Scientist: The target is a Roadblock/LAMTOR2 domain-containing protein from Neisseriaceae: MTRPILEGFLNQLHDNTPNLLASTIVSVDGIALAWLLSRHINPDCVGGMSAALLSLGSRAAKELECGRLKQVVVEGDDGFTVLVQAGEQTVLVTTASAQAKLGLILVNTRDTVKQIRQLGQY

The starting design is a 94-residue minibinder: SSGLSTDPKDQLKKAKRALKKYKKYLKKKGPNDEAARLYYLAAAVNVYNSKVDNGEKTKKVKKERKKLKKELKKFIKTASEEDRFYAKMFLGDL

This is the structural model for those sequences.
């Protein structure tokens, strides 16, 4: 079962990255594959929202001549969420507190994405 | 809620462990490996910011910030476009 392996990657990400609150690996169709989330957050809702954001982000990048989508950042008053395409059919979604540093999140998620890609089917 | 996932002392411990890990990785890959240098610099910036979050305001910490700015500017001069983007963000975090 690949879910324990994916959870391992998320645990490493959280260990290496201060101020992370949650993370989810989702398929591009919005199905949650693995997650470290607060109990009250539904992983299927994260999956659905993530798929919608990536679809719109990809379309916007194409239409506005920004090329291939690299990432989506949603910033609110109390934190932000970063979506990065991981494997060909997967997305890494991380949520961080307002104290988090975006550059550090992006670099550490890049490392995690490389590990996910090395599994070969994601 | 008080002191849970954002306890500054715990975050500093994590930051130091991460720095140690990426320092070893850079040593393994060699001093000219751009990605390993970027990960090391990210971890070093994180340690600095965690010290500040713990209220450390010593002369040593201020010297550390100045050293990191110098190293980031040097890295930016030679880095690929993508890694330069991240290094500029780290520079802004200092």
């Amino acid at each position: 079962m690949t879910r324990p392996i994916l959870e391992g990657f998320l645990n490493q990400l959280h260990d290496n990255t201060p101020n992370l609150l949650a993370s989810t690996i989702v398929s591009v169709d919005g199905i949650a594959l693995a997650w470290l989330l607060s109990r009250h957050i539904n992983p299927d809702c994260v999956g659905g929202m993530s798929a919608a954001l990536l679809s719109l982000g990809s379309r916007a990048a194409k239409e506005l001549e920004c090329g291939r989508l690299k990432q989506v950042v949603v910033e609110g008053d109390d934190g932000f969420t970063v979506l990065v395409q991981a494997g060909e059919q997967t997305v890494l979604v991380t949520t961080a507190s307002a104290q988090a540093k975006l550059g550090l999140i992006l670099v550490n998620t890049r490392d995690t994405v490389k590990q996910i890609r090395q599994l070969g089917q994601y | 809620s008080s002191g849970l996932s954002t306890d500054p002392k715990d975050q500093l411990k994590k930051a130091k462990r991460a720095l140690k890990k990426y320092k070893k990785y850079l040593k393994k890959k060699g001093p000219n490996d751009e990605a390993a240098r970027l990960y090391y610099l990210a971890a070093a910036v994180n340690v600095y910011n965690s010290k500040v979050d713990n209220g450390e305001k010593t002369k040593k910490v201020k010297k550390e910030r100045k050293k990191l700015k110098k190293e980031l500017k040097k890295f930016i001069k030679t880095a690929s476009e993508e890694d330069r983007f991240y290094a500029k963000m780290f520079l802004g975090d200092l």

Where is the site?

Colleague: Mainly on two helical stretches of the target, N11 to N16 and L102 to D111, with nearby loops and strands. Structures and binding outcomes alike are computed, not measured.

Scientist: Take binder substitution D93W, in helix 4. The starting design has no reliable pose, so the aspartate has no known contacts. Does tryptophan strengthen the binder's hold?

Colleague: No, predicted binding gets weaker. The pose stays uncertain, leaving no contacts to explain why.

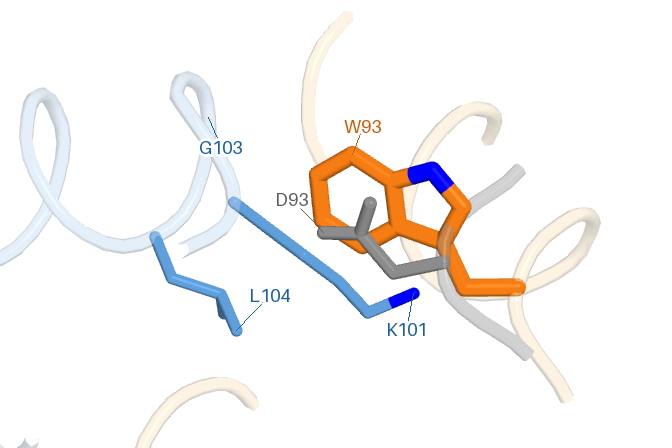
D93W near target K101, G103 and L104, with the old side chain gray, the new one orange and target residues blue. The close-ups each come from a single predicted structure, whose polar contacts are dashed; the text follows the consensus of the predictions, so the two can differ.

Scientist: After Y22L, in helix 1, how well does it bind?

Colleague: Less well, by prediction. Neither version settles on the target, though losing the ring might disturb the binder's own packing.

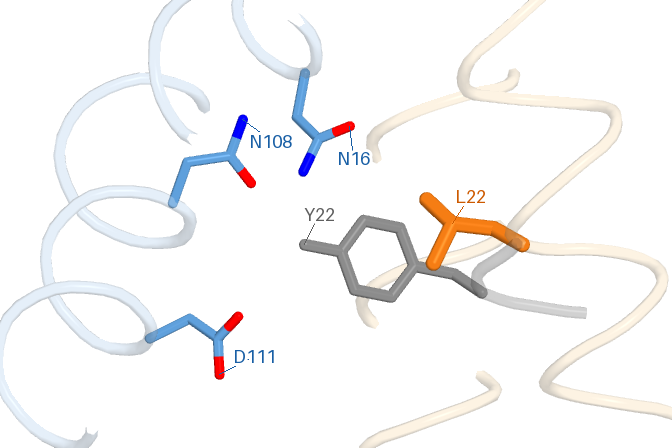
Y22L near target N16, N108 and D111.

Scientist: If it carried D93E, would binding get stronger?

Colleague: No, it is expected to stay about the same. Glutamate keeps the charge and adds reach, but no dependable pose emerges.

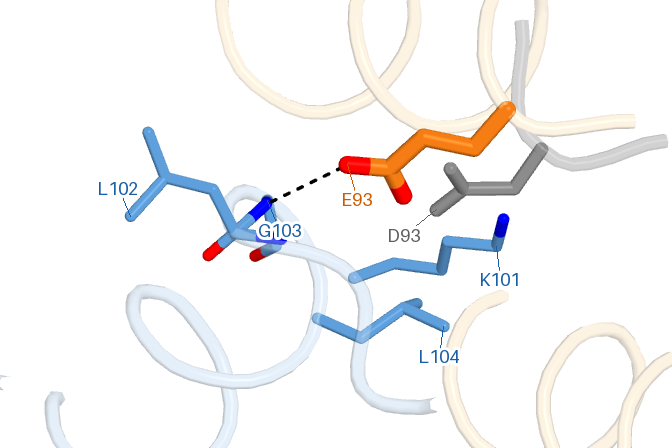
D93E near target K101 to L104.

Scientist: Does N46V, in helix 2, strengthen the hold?

Colleague: No, modelled binding weakens. Valine gives up a hydrogen-bonding amide and suits helices poorly, but without a pose, either explanation is a guess.

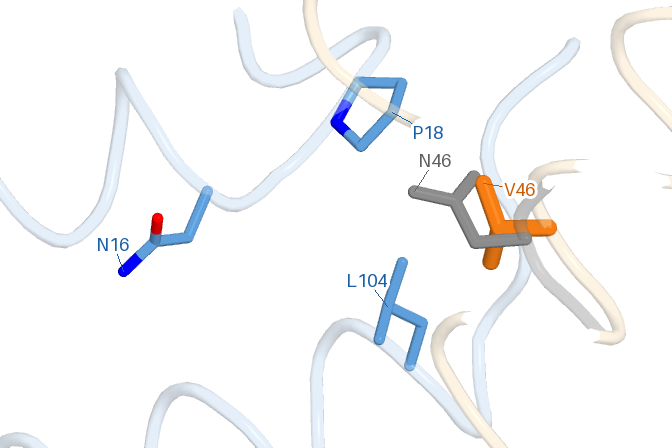
N46V near target N16, P18 and L104.

Scientist: How well does it bind after K14Q, in helix 1?

Colleague: Less well, the prediction says. A positive charge is gone, but there is still no interface to interpret. The starting design remains the running best.

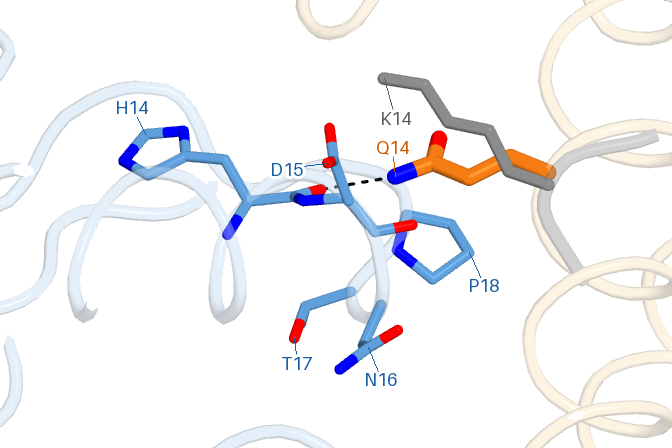
K14Q near target H14 to P18.

Scientist: With Y39K, in helix 2, would binding get stronger?

Colleague: Yes, it is predicted to. A credible pose appears, with K39 forming a salt bridge to target D111. A positive charge plausibly suits that acidic spot better than tyrosine. This becomes the running best.

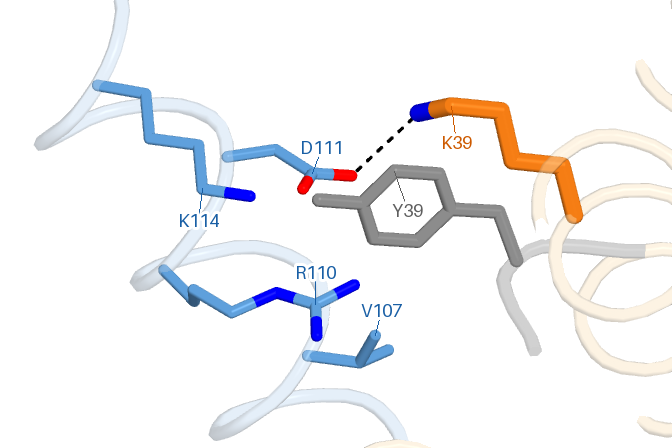
Y39K near target V107, R110, D111 and K114.

Scientist: The binder's loop residue L4 rests against target L36. Does L4Y strengthen the hold?

Colleague: No, computed binding stays roughly where it was. Tyrosine lies against target H14, L20 and L21 instead, and binder L38 meets target V107. It seems an even trade, and leucine stays.

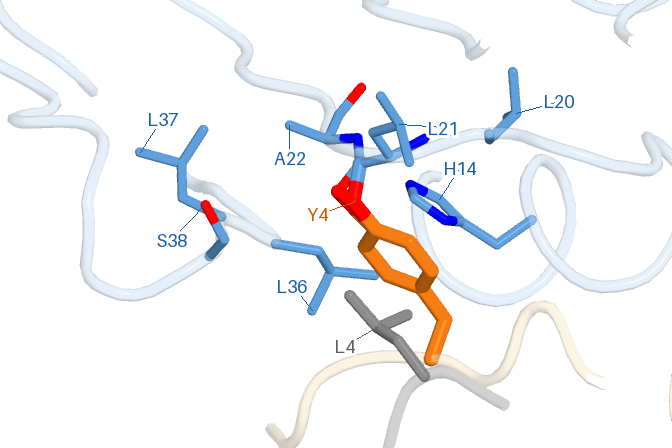
L4Y near target H14, L20, L21 and L36.

Scientist: Binder A18, in helix 1, grazes target N16, and D93 lies against target K101. How does A18Y+D93W bind?

Colleague: Far less well, by prediction, and the pose becomes unreliable. Two bulky rings may crowd the interface. D93W was unfavorable alone earlier, but A18Y could contribute too.

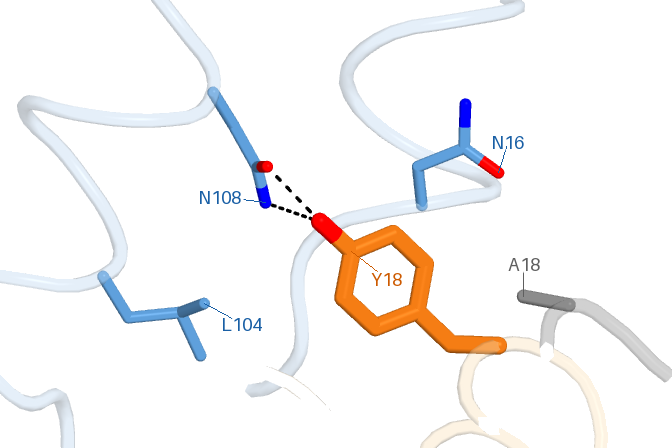
A18Y near target N16, L104 and N108.

Scientist: F90, in binder helix 4, contacts target G103 and V107. Would F90L make binding stronger?

Colleague: Yes, much stronger in the prediction. Leucine nestles against target L104 and V107. Binder N46 gains a hydrogen bond to the target backbone at N16, and D93 touches and hydrogen-bonds to G103. The K39 salt bridge and binder M89's contact with G103 disappear. The smaller side chain probably lets the helix seat better. F90L joins Y39K in the running best.

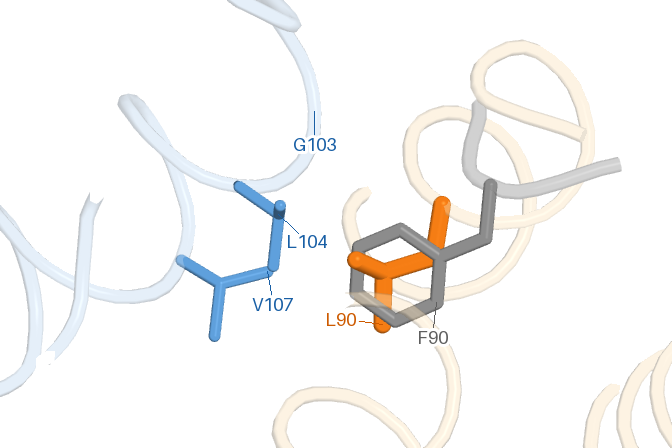
F90L near target G103, L104 and V107.

Scientist: Binder K14 lies against target D15 and forms a salt bridge with it. Does K14R strengthen the hold?

Colleague: No, predicted binding hardly moves. Arginine still touches D15 without the bridge, and binder Y22 meets target N16. That bridge appears dispensable, though lysine stays.

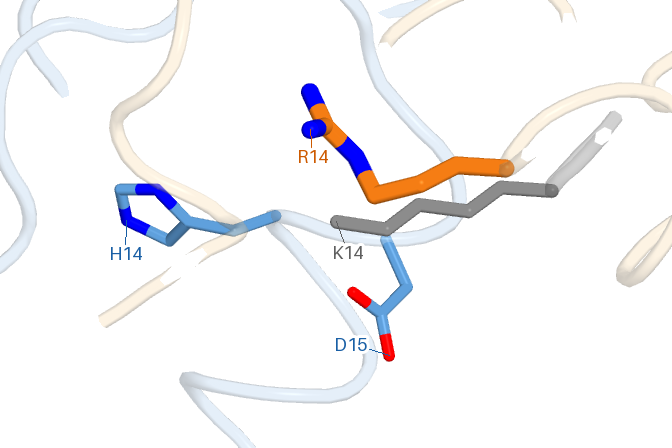
K14R near target H14 and D15.

Scientist: Binder K39 now only brushes target D111, while Y86, in helix 4, covers target L106, V107 and R110. How does K39R+Y86K bind?

Colleague: Much less well, as modelled. Both new residues form salt bridges with D111, and R39 hydrogen-bonds to target N108. But K86 keeps only V107 of tyrosine's partners, and binder D83 loses its bridge to R110. The added charge pairs apparently cannot replace those contacts, although neither substitution is tested alone.

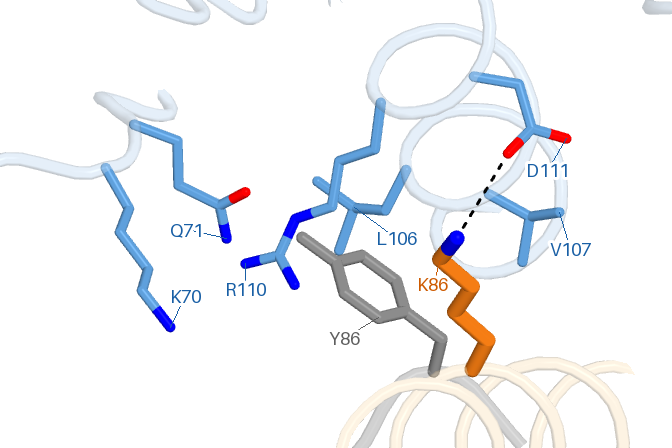
Y86K near target L106, V107, R110 and D111.

Scientist: Binder K14 pairs with target D15, and A18 skims target N16. Would K14F+A18L bind more strongly?

Colleague: No, about the same is expected. F14 finds no lasting partner, while L18 presses on N16. Binder L90 shifts from target L104 to G103, and binder G3 and N46 lose their hydrogen bonds to the target. Gains may offset losses, and the pair is not kept.

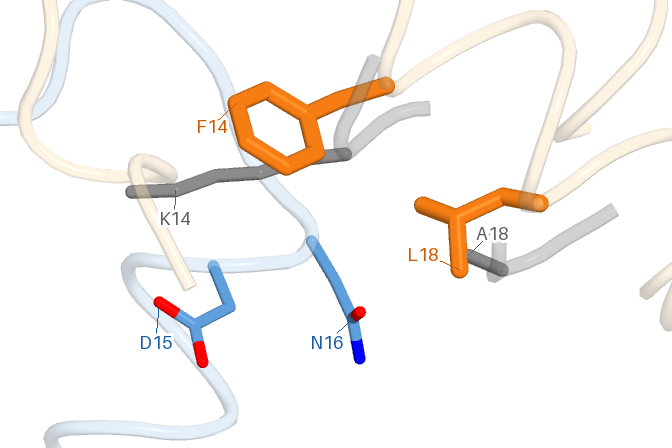
K14F+A18L near target D15 and N16.

Scientist: Does Y86W, replacing the ring that covers target L106, V107 and R110, strengthen the hold?

Colleague: No, predicted binding falls sharply and no trustworthy pose remains. Tryptophan is aromatic too, but its larger ring system may not fit.

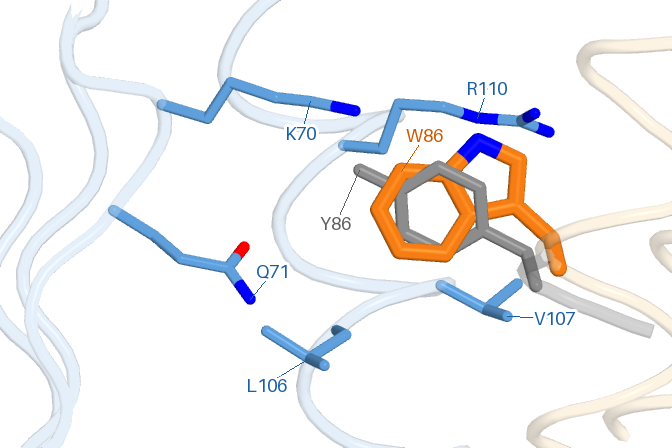
Y86W near target L106, V107 and R110.

Scientist: M89, in binder helix 4, touches target L102 and L106. How is binding after M89L?

Colleague: Weaker, by prediction. Leucine reaches only L106, and binder F85 loses contact with that residue. At target H14, binder L4 gains a contact while G3 loses its hydrogen bond. Methionine's longer, flexible chain probably spans the two leucines better.

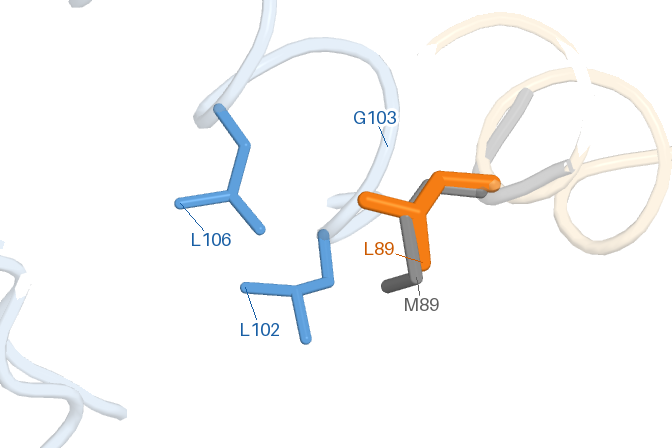
M89L near target L102, G103 and L106.

Scientist: Binder D93 sits against target K101 and G103 and hydrogen-bonds to the backbone of G103 and L104. Would D93Q make binding stronger?

Colleague: No, it is predicted to weaken greatly, with the pose lost. A short, negative side chain plausibly suits the exposed backbone amides at the start of this target helix. Glutamine changes both length and charge. The earlier tie for glutamate hints at charge, but that design lacked a pose.

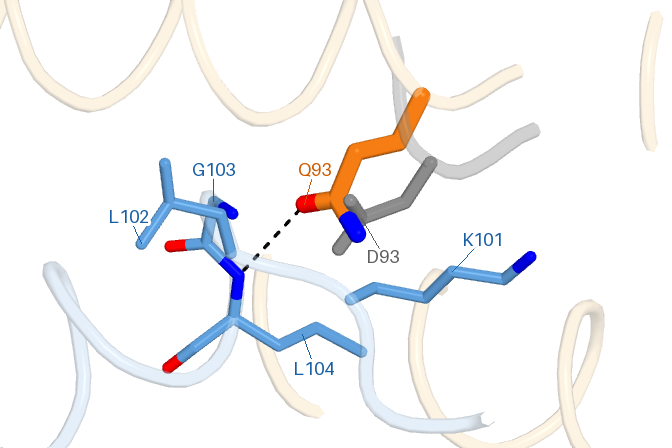
D93Q near target K101 to L104.

Scientist: Binder Y86 covers target L106, V107 and R110, and L90 meets L104 and V107. Does Y86F+L90K strengthen the hold?

Colleague: No, computed binding is far weaker, with no settled pose. Putting lysine on a hydrophobic patch is the likelier cause, but the missing tyrosine hydroxyl could also matter.

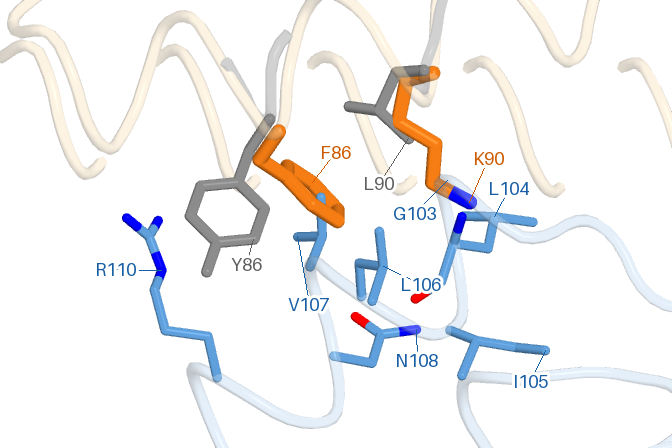
Y86F+L90K, laid onto the earlier design's pose, near target G103 to N108 and R110.

Scientist: Binder Y22 makes only glancing contact with target N16. How is binding after Y22F?

Colleague: About as before, by prediction. Phenylalanine touches N16 just as lightly. Given leucine's earlier result, the ring may matter more than the hydroxyl. Tyrosine stays.

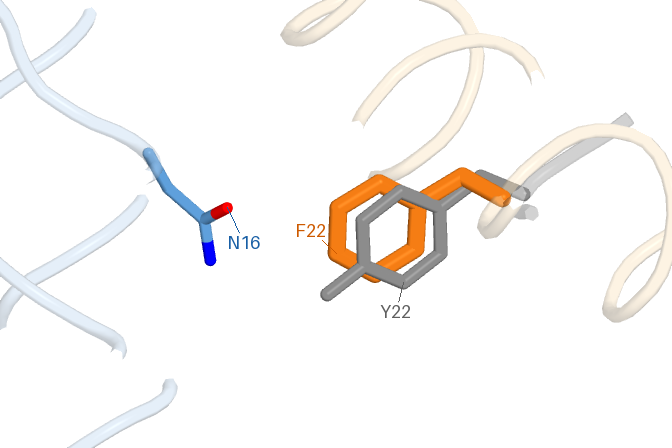
Y22F near target N16.

Scientist: The backbone of binder loop residue G3 hydrogen-bonds to target H14, while E81, in helix 4, has no steady partner. Would G3A+E81P bind more strongly?

Colleague: Yes, the prediction improves. A3 rests against target N11 instead, and P81 also has no regular target contact. Alanine may restrain the loop, and proline may stabilize the start of its helix, but their effects cannot be separated. Both enter the running best.

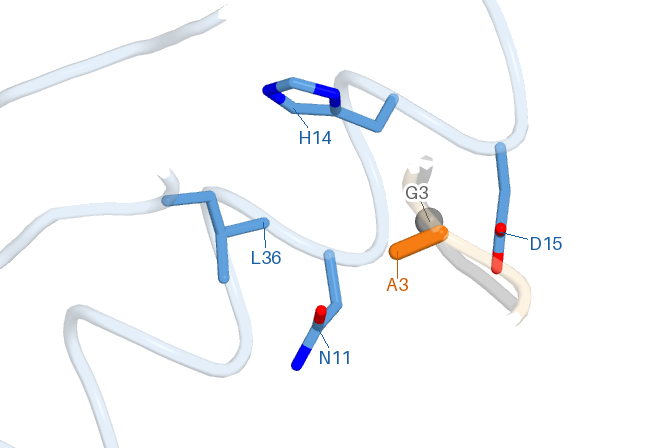
G3A near target N11, H14, D15 and L36.

Scientist: Binder D83, in helix 4, forms a salt bridge with target R110, and Y86 spans L106, V107 and R110. Does D83Q+Y86Q strengthen the hold?

Colleague: No, modelled binding gets weaker. Q83 has no stable partner, and Q86 keeps V107 and R110 but misses L106. Binder K39 regains its bridge to target D111 and A42 meets V107, yet these apparently fail to compensate. Either substitution could be responsible.

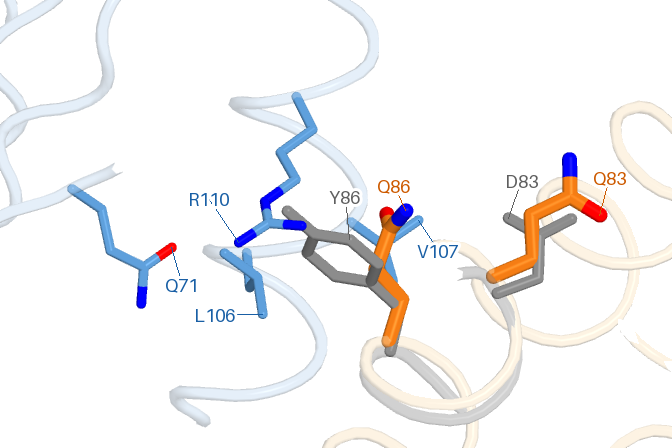
D83Q+Y86Q near target Q71, L106, V107 and R110.

Scientist: Which candidate is best overall?

Colleague: The one carrying G3A+Y39K+E81P+F90L, with a confident modelled interface and far better predicted binding than the start: SSALSTDPKDQLKKAKRALKKYKKYLKKKGPNDEAARLKYLAAAVNVYNSKVDNGEKTKKVKKERKKLKKELKKFIKTASPEDRFYAKMLLGDL

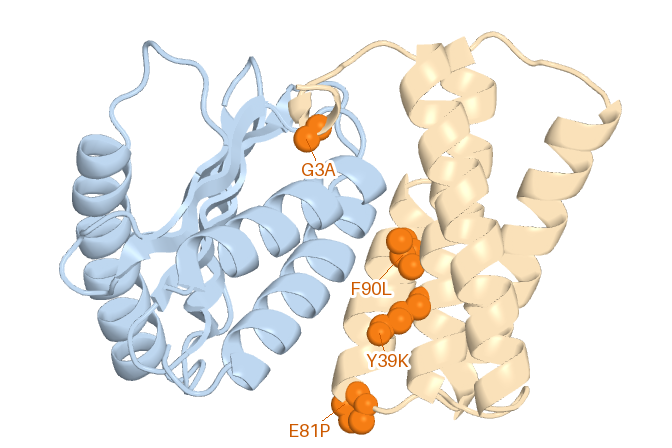
The final complex, with the target pale blue, the binder pale orange and the changed side chains as orange spheres.

Scientist: What does this target want from a binder?

Colleague: The predictions favor a helix laying well-fitted side chains over target L102 to V107: binder F85 on L106, tyrosine at 86, methionine at 89, and leucine rather than phenylalanine at 90. Polar contacts flank that patch. Aspartate at binder 93 meets the target backbone at G103 and L104, while binder E82 and D83 pair with target R110.

Around the target's first helix, binder N46 hydrogen-bonds to the N16 backbone and touches P18 and L104, with A3, Q11 and K14 adding edge contacts. Binder positions 4 and 14 seem more forgiving. Lysine at 39 helps establish a pose, though its salt bridge does not persist.

The predictions argue against tryptophan or glutamine at binder 93, tryptophan at 86 and leucine at 89. Paired substitutions also caution against lysine at 86 or 90, and against giving up hydrophobic contact for extra salt bridges.